Q: The target is the bacterial nucleoid-associated protein DSM19430T_32540.

Target sequence: MRGMNDMLRQAQQMQRKMTELQDQLGTRTVEATSGGGMVAVVCNGKQDILSIKIDPAAVDPSDVDMLQDLVLTAINEAIRQSKAMVEKEMGAITGGMKIPGLF

Starting binder sequence: SKILRRIRAGKEYSRLLWALVYTFIKGQYTFFALMPVYEQMEESGKATKKQLKKAKRLKKQLKKDIKTFKKNLKAFQDHKAAVAAQRAIEAAND

Structure prediction before any mutation:
Amino acid sequence: MRGMNDMLRQAQQMQRKMTELQDQLGTRTVEATSGGGMVAVVCNGKQDILSIKIDPAAVDPSDVDMLQDLVLTAINEAIRQSKAMVEKEMGAITGGMKIPGLF
Amino acid sequence: SKILRRIRAGKEYSRLLWALVYTFIKGQYTFFALMPVYEQMEESGKATKKQLKKAKRLKKQLKKDIKTFKKNLKAFQDHKAAVAAQRAIEAAND
């Protein structure tokens, strides 16, 4: 009985912490780069793209495809980092509890 | 166009991930609410009408929670597969 009441409390604490994390996603950010820093992208935990900064050295009007690839690479990496950040924080909240089929 | 697809796929991933996690936690809550009721009945050696009614309600809710979790899990896995398939198409066309 007491062991089950402790687990119920832990589940309630986990739910509260998940709600807090979800509420903070808009303010937690990651930065990703491509081309050795020529393109930098910042996004948040909701995967909103907040900024794109492009070094003029990355801009060659005769090779727009390269610029497009650099931007796409940086965006992909920013999204990956955002997912990883959220999953890490979720893992910390669950205490390593396995969610069946998640991984 | 690739950029927009990446952003949309990422937001859908996040939406499905949160739905999956919340329904898992909901099921854990229902399970941990149900198990003390059974332990109380076992400890006393008999079941009251109130305990039987509560156990029946929580069992029904737990079955629903598991069904919802499985639905959300399938949706999450299907989305990951669809993203992988789309990226394979893009790689073939590049």

All structures and binding outcomes here are computed rather than measured.

What does R6K do? In the binder's first helix, Arg6 lies against target Asn76 and hydrogen-bonds to it.

A: The mutation is predicted to be damaging. Lys6 only grazes target Leu72, Asn76 and Ile79. The charge is unchanged, so arginine's reach and broad hydrogen-bonding tip probably matter.

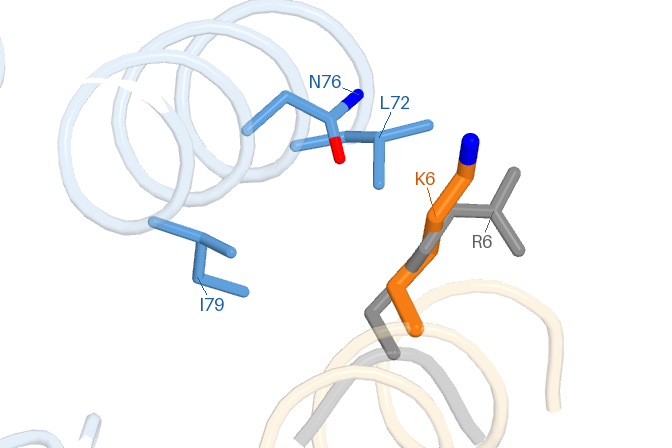
R6K is shown with target Leu72, Asn76 and Ile79, with the old side chain gray, the new one orange and target residues blue. Dashes in these pictures mark polar contacts in a single prediction; a bond that most other predictions lack is treated as absent in the text.

Q: One turn along, binder Gly10 makes a backbone hydrogen bond to target Gln47. How does G10Q fare?

A: It is predicted to be damaging. No reliable bound arrangement emerges, though a side chain might crowd this close approach to the target.

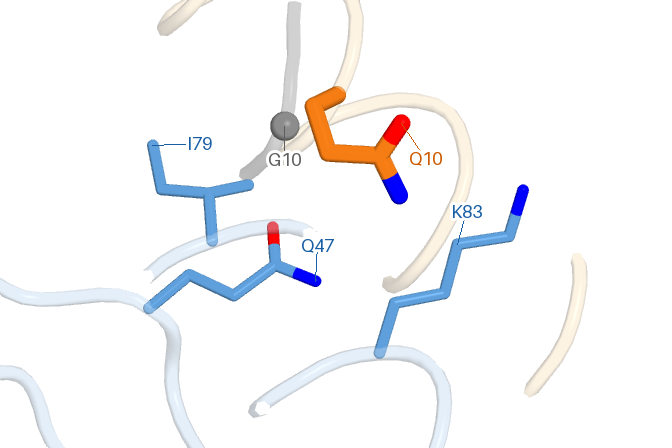
G10Q is shown with target Gln47, Ile79 and Lys83.

Q: Binder Lys11 touches target Gln47, makes a backbone hydrogen bond to it, and forms a salt bridge with target Asp48. What about K11R?

A: This is predicted to be tolerated, with no real change, so the parent sequence keeps lysine. Arg11 preserves the salt bridge, which may be enough despite losing the Gln47 contacts and the hydrogen bond from binder Tyr13 to target Glu87.

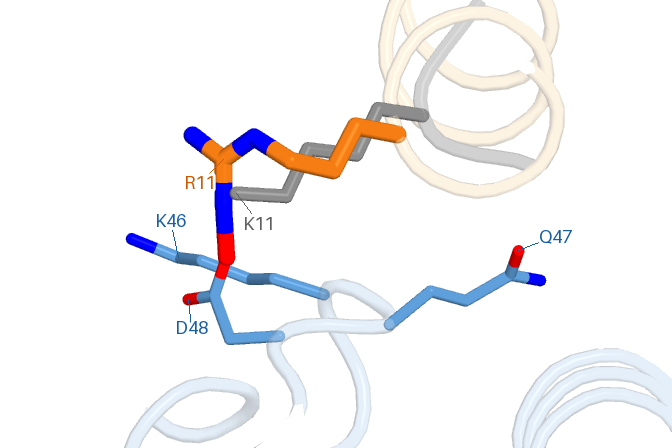
K11R is shown with target Lys46, Gln47 and Asp48.

Q: Far along the first helix, binder Glu39 just brushes target Met1 and Met4. What happens with E39W?

A: The prediction is strongly damaging. The binder cannot be placed with confidence, and glutamate's faint contacts do not explain so large an effect.

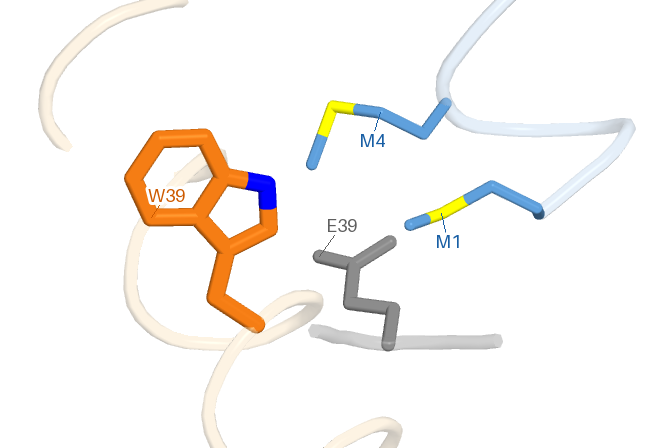
E39W is shown with target Met1 and Met4.

Q: And K11Y, at the binder lysine beside target Gln47 and Asp48?

A: Tyrosine is predicted to be severely damaging, leaving the complex uncertain. Since arginine can stand in here, a positive charge facing Asp48 seems important.

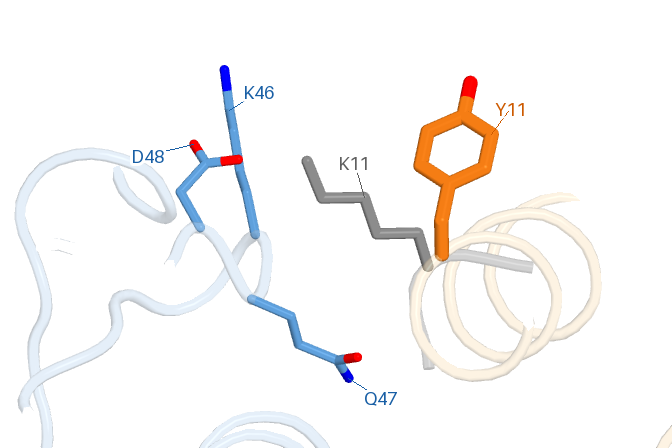
K11Y, overlaid on the parent's pose, is shown with target Lys46, Gln47 and Asp48.

Q: Midway along the first helix, binder Trp18 nestles among the target's helical residues Met18, Leu21, Gln22, Leu25, Val86 and Met90. What does W18M do?

A: It is predicted to be highly damaging. There is no dependable model of the contacts, but methionine, although hydrophobic, probably cannot fill the space of a broad, rigid indole ring.

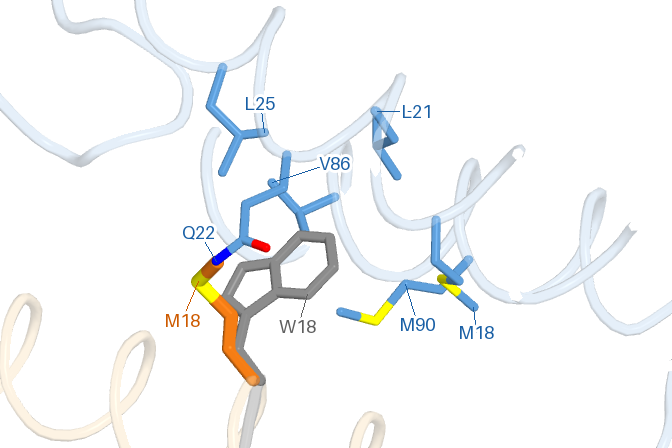
W18M, overlaid on the parent's pose, is shown with target Met18, Leu21, Gln22, Leu25, Val86 and Met90.

Q: How about W18Q, replacing tryptophan in that same pocket?

A: Glutamine is also predicted to be highly damaging, with no trustworthy placement. A smaller, polar side chain would likely leave this mostly oily pocket underfilled and its own amide short of partners.

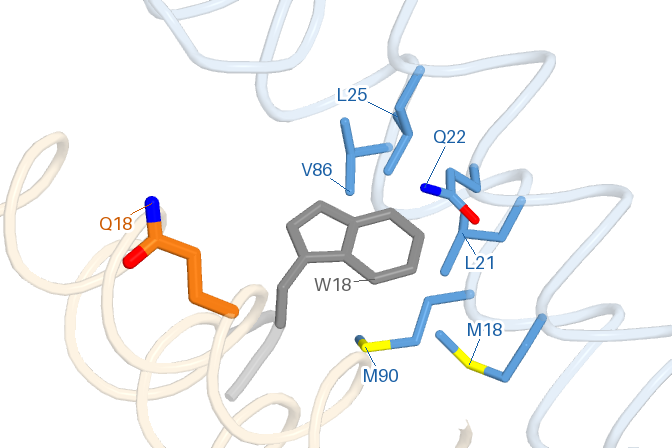
W18Q is shown with target Met18, Leu21, Gln22, Leu25, Val86 and Met90.

Q: Binder Phe24, in the first helix, rests on Met97, Ile99 and Pro100 in a target loop. What comes of F24L?

A: A strongly damaging effect is predicted, and the bound geometry is unresolved. The loop may need phenylalanine's flat, nonpolar ring, which branched leucine cannot mimic.

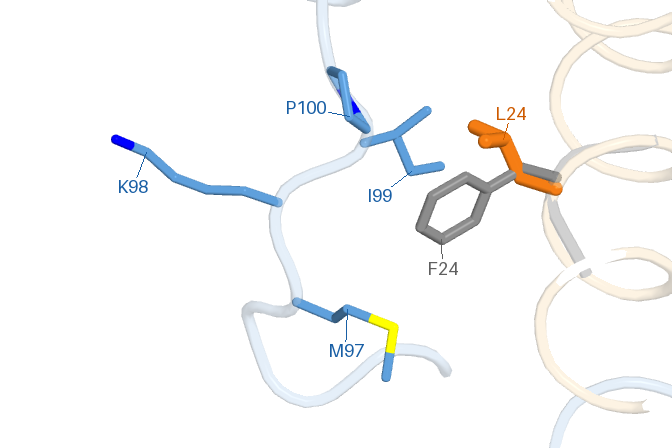
F24L, overlaid on the parent's pose, is shown with target Met97, Lys98, Ile99 and Pro100.

Q: Nearby, binder Tyr22 contacts target Met18 and hydrogen-bonds to target Thr19. What about Y22L?

A: This mutation is predicted to be advantageous and joins the parent sequence. Leu22 keeps the Met18 contact without the hydrogen bond. Perhaps that bond adds little, while leucine supplies nonpolar packing and favors a helix.

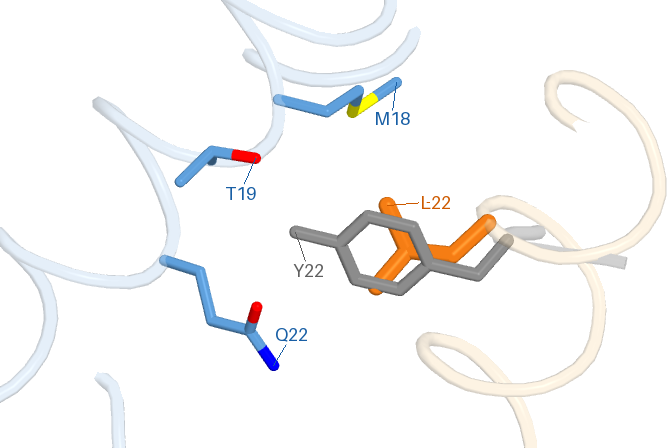
Y22L is shown with target Met18, Thr19 and Gln22.

Q: Further along, binder Phe32 sits against Met4, Met7 and Leu8 on a target helix. How does adding F32Y turn out?

A: It is predicted to be severely damaging. The binder has no convincing placement, but burying a hydroxyl among these nonpolar side chains could be costly.

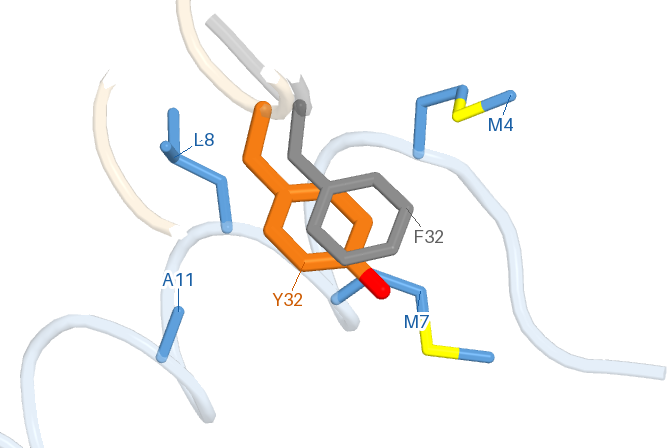
F32Y, overlaid on the parent's pose, is shown with target Met4, Met7, Leu8 and Ala11.

Q: Early in the first helix, binder Ile7 meets target Ile49 and Ile75. What does I7Y change?

A: The variant is predicted to be damaging. Tyr7 retains only Ile49, and packing is lost between binder Lys2 and target Leu72 and between binder Arg6 and target Asn76. The bulkier ring may push this end of the helix away.

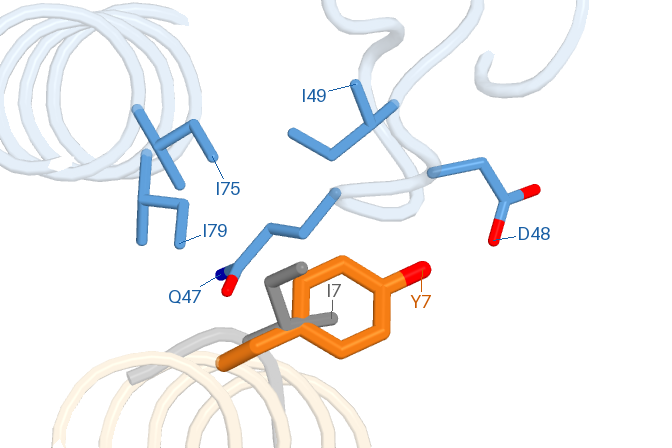
I7Y is shown with target Gln47, Asp48, Ile49, Ile75 and Ile79.

Q: What about F24Y, at the binder ring that touches target Met97, Ile99 and Pro100?

A: That is predicted to be strongly damaging, with no reliable complex. Taken with leucine, it suggests that this site needs both the ring's shape and its lack of a polar group.

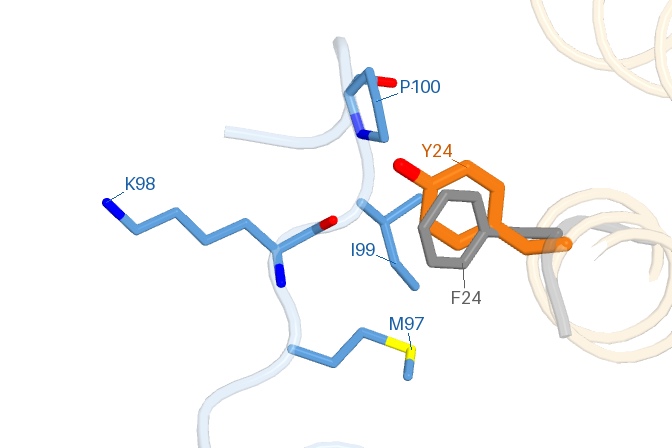
F24Y, overlaid on the parent's pose, is shown with target Met97, Lys98, Ile99 and Pro100.

Q: From the second helix, binder Phe69 also touches target Ile99 and Pro100. How does F69M compare?

A: Methionine is predicted to be advantageous, making the parent sequence Y22L/F69M. Met69 itself has no consistent target contact. Binder Leu73 shifts from target Gly101 to Pro100, binder Lys80 gains a hydrogen bond to the Gly101 backbone, and binder Arg87 gains one to target Asn76, while binder Trp18 loses target Val86. The benefit may be indirect, with the second helix settling differently once the ring is gone.

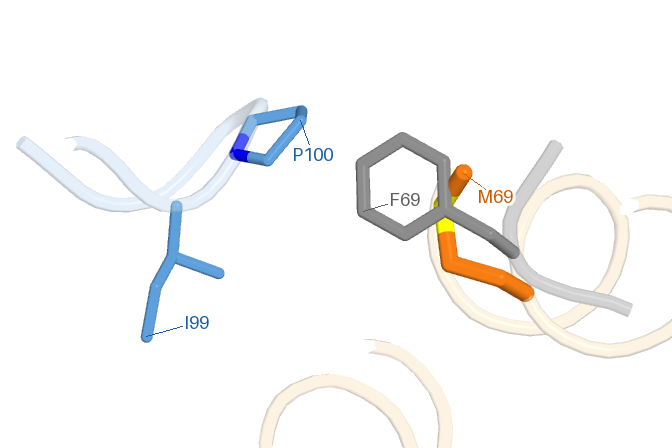
F69M is shown with target Ile99 and Pro100.

Q: Back in the first helix, binder Tyr29 leans on target Leu8 and Gln12. What does Y29V do?

A: It is predicted to be advantageous and is carried forward. Val29 contacts target Ala11, Gln12 and Gln15, while binder Ala33 picks up target Leu8. The smaller side chain probably lets the helices fit more closely.

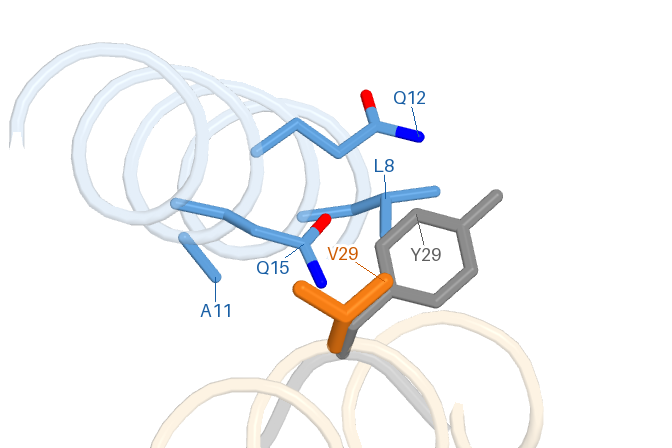
Y29V is shown with target Leu8, Ala11, Gln12 and Gln15.

Q: Binder Trp18 now contacts target Met18, Leu21, Gln22, Leu25 and Met90. What happens with W18I?

A: The change is predicted to be highly damaging. Ile18 reaches target Gln22, Leu25 and Val86 but misses Met18, Leu21 and Met90. Other contacts rearrange, including new hydrogen bonds from binder Ser14 to target Gln47 and from binder Gln77 to the target's Gly101 backbone. These apparently cannot offset an underfilled pocket, the likely problem with all three smaller replacements.

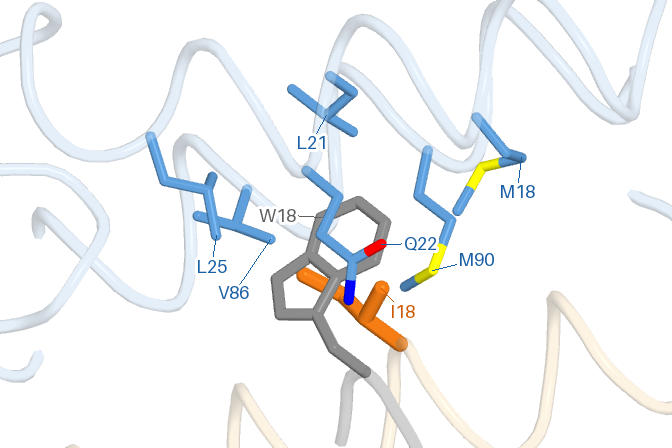
W18I is shown with target Met18, Leu21, Gln22, Leu25, Val86 and Met90.

Q: Binder Leu20, in the first helix, only skims target Pro100 and Leu102. What about L20A?

A: Alanine is predicted to be tolerated, about level with the parent sequence, and is not kept. Ala20 still grazes Leu102. Gains and losses elsewhere may cancel: binder Gln77 replaces Lys80 in bonding to target Gly101, for example, and binder Ser14 bonds to the target's Lys46 backbone while binder Phe24 loses target Met97.

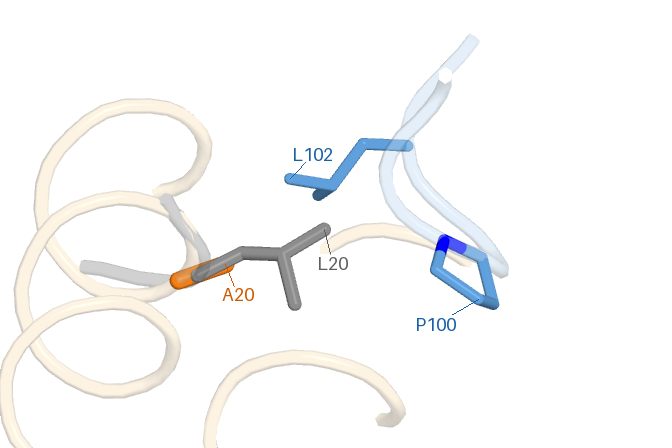
L20A is shown with target Pro100 and Leu102.

Q: Which variant ranks highest overall?

A: Y22L/Y29V/F69M, which is predicted to be strongly advantageous over the start and has a confidently modelled interface.

Its sequence: SKILRRIRAGKEYSRLLWALVLTFIKGQVTFFALMPVYEQMEESGKATKKQLKKAKRLKKQLKKDIKTMKKNLKAFQDHKAAVAAQRAIEAAND

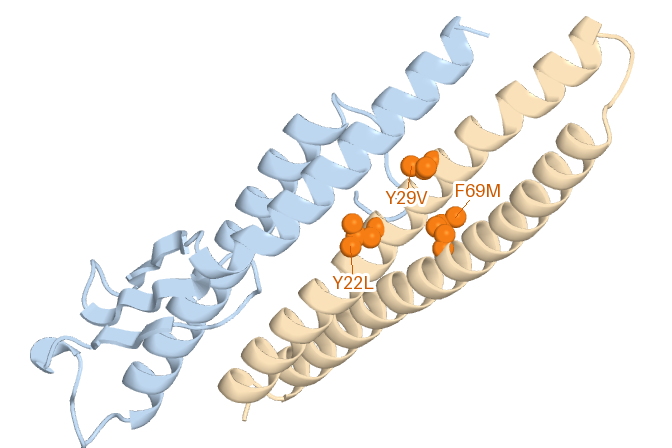
The whole complex shows the target in pale blue and the binder in pale orange, with the Y22L/Y29V/F69M side chains as orange spheres.

Q: What does this target want from a binder?

A: The predictions favor a long helix with three aromatic anchors: binder Trp18 in the pocket between target helices, Phe24 on the loop around target Ile99, and Phe32 against target Met4, Met7 and Leu8. Near the binder's start, they favor Arg6 for hydrogen bonding, a compact hydrophobic Ile7, tiny Gly10 and a positive charge at position 11 facing target Asp48.

They disfavor shrinking binder Trp18 or Phe24, adding a hydroxyl to Phe24 or Phe32, and placing large rings at positions 7, 11 or 39. Other aromatic positions are modelled to do better with smaller nonpolar side chains: leucine at 22, valine at 29 and methionine at 69.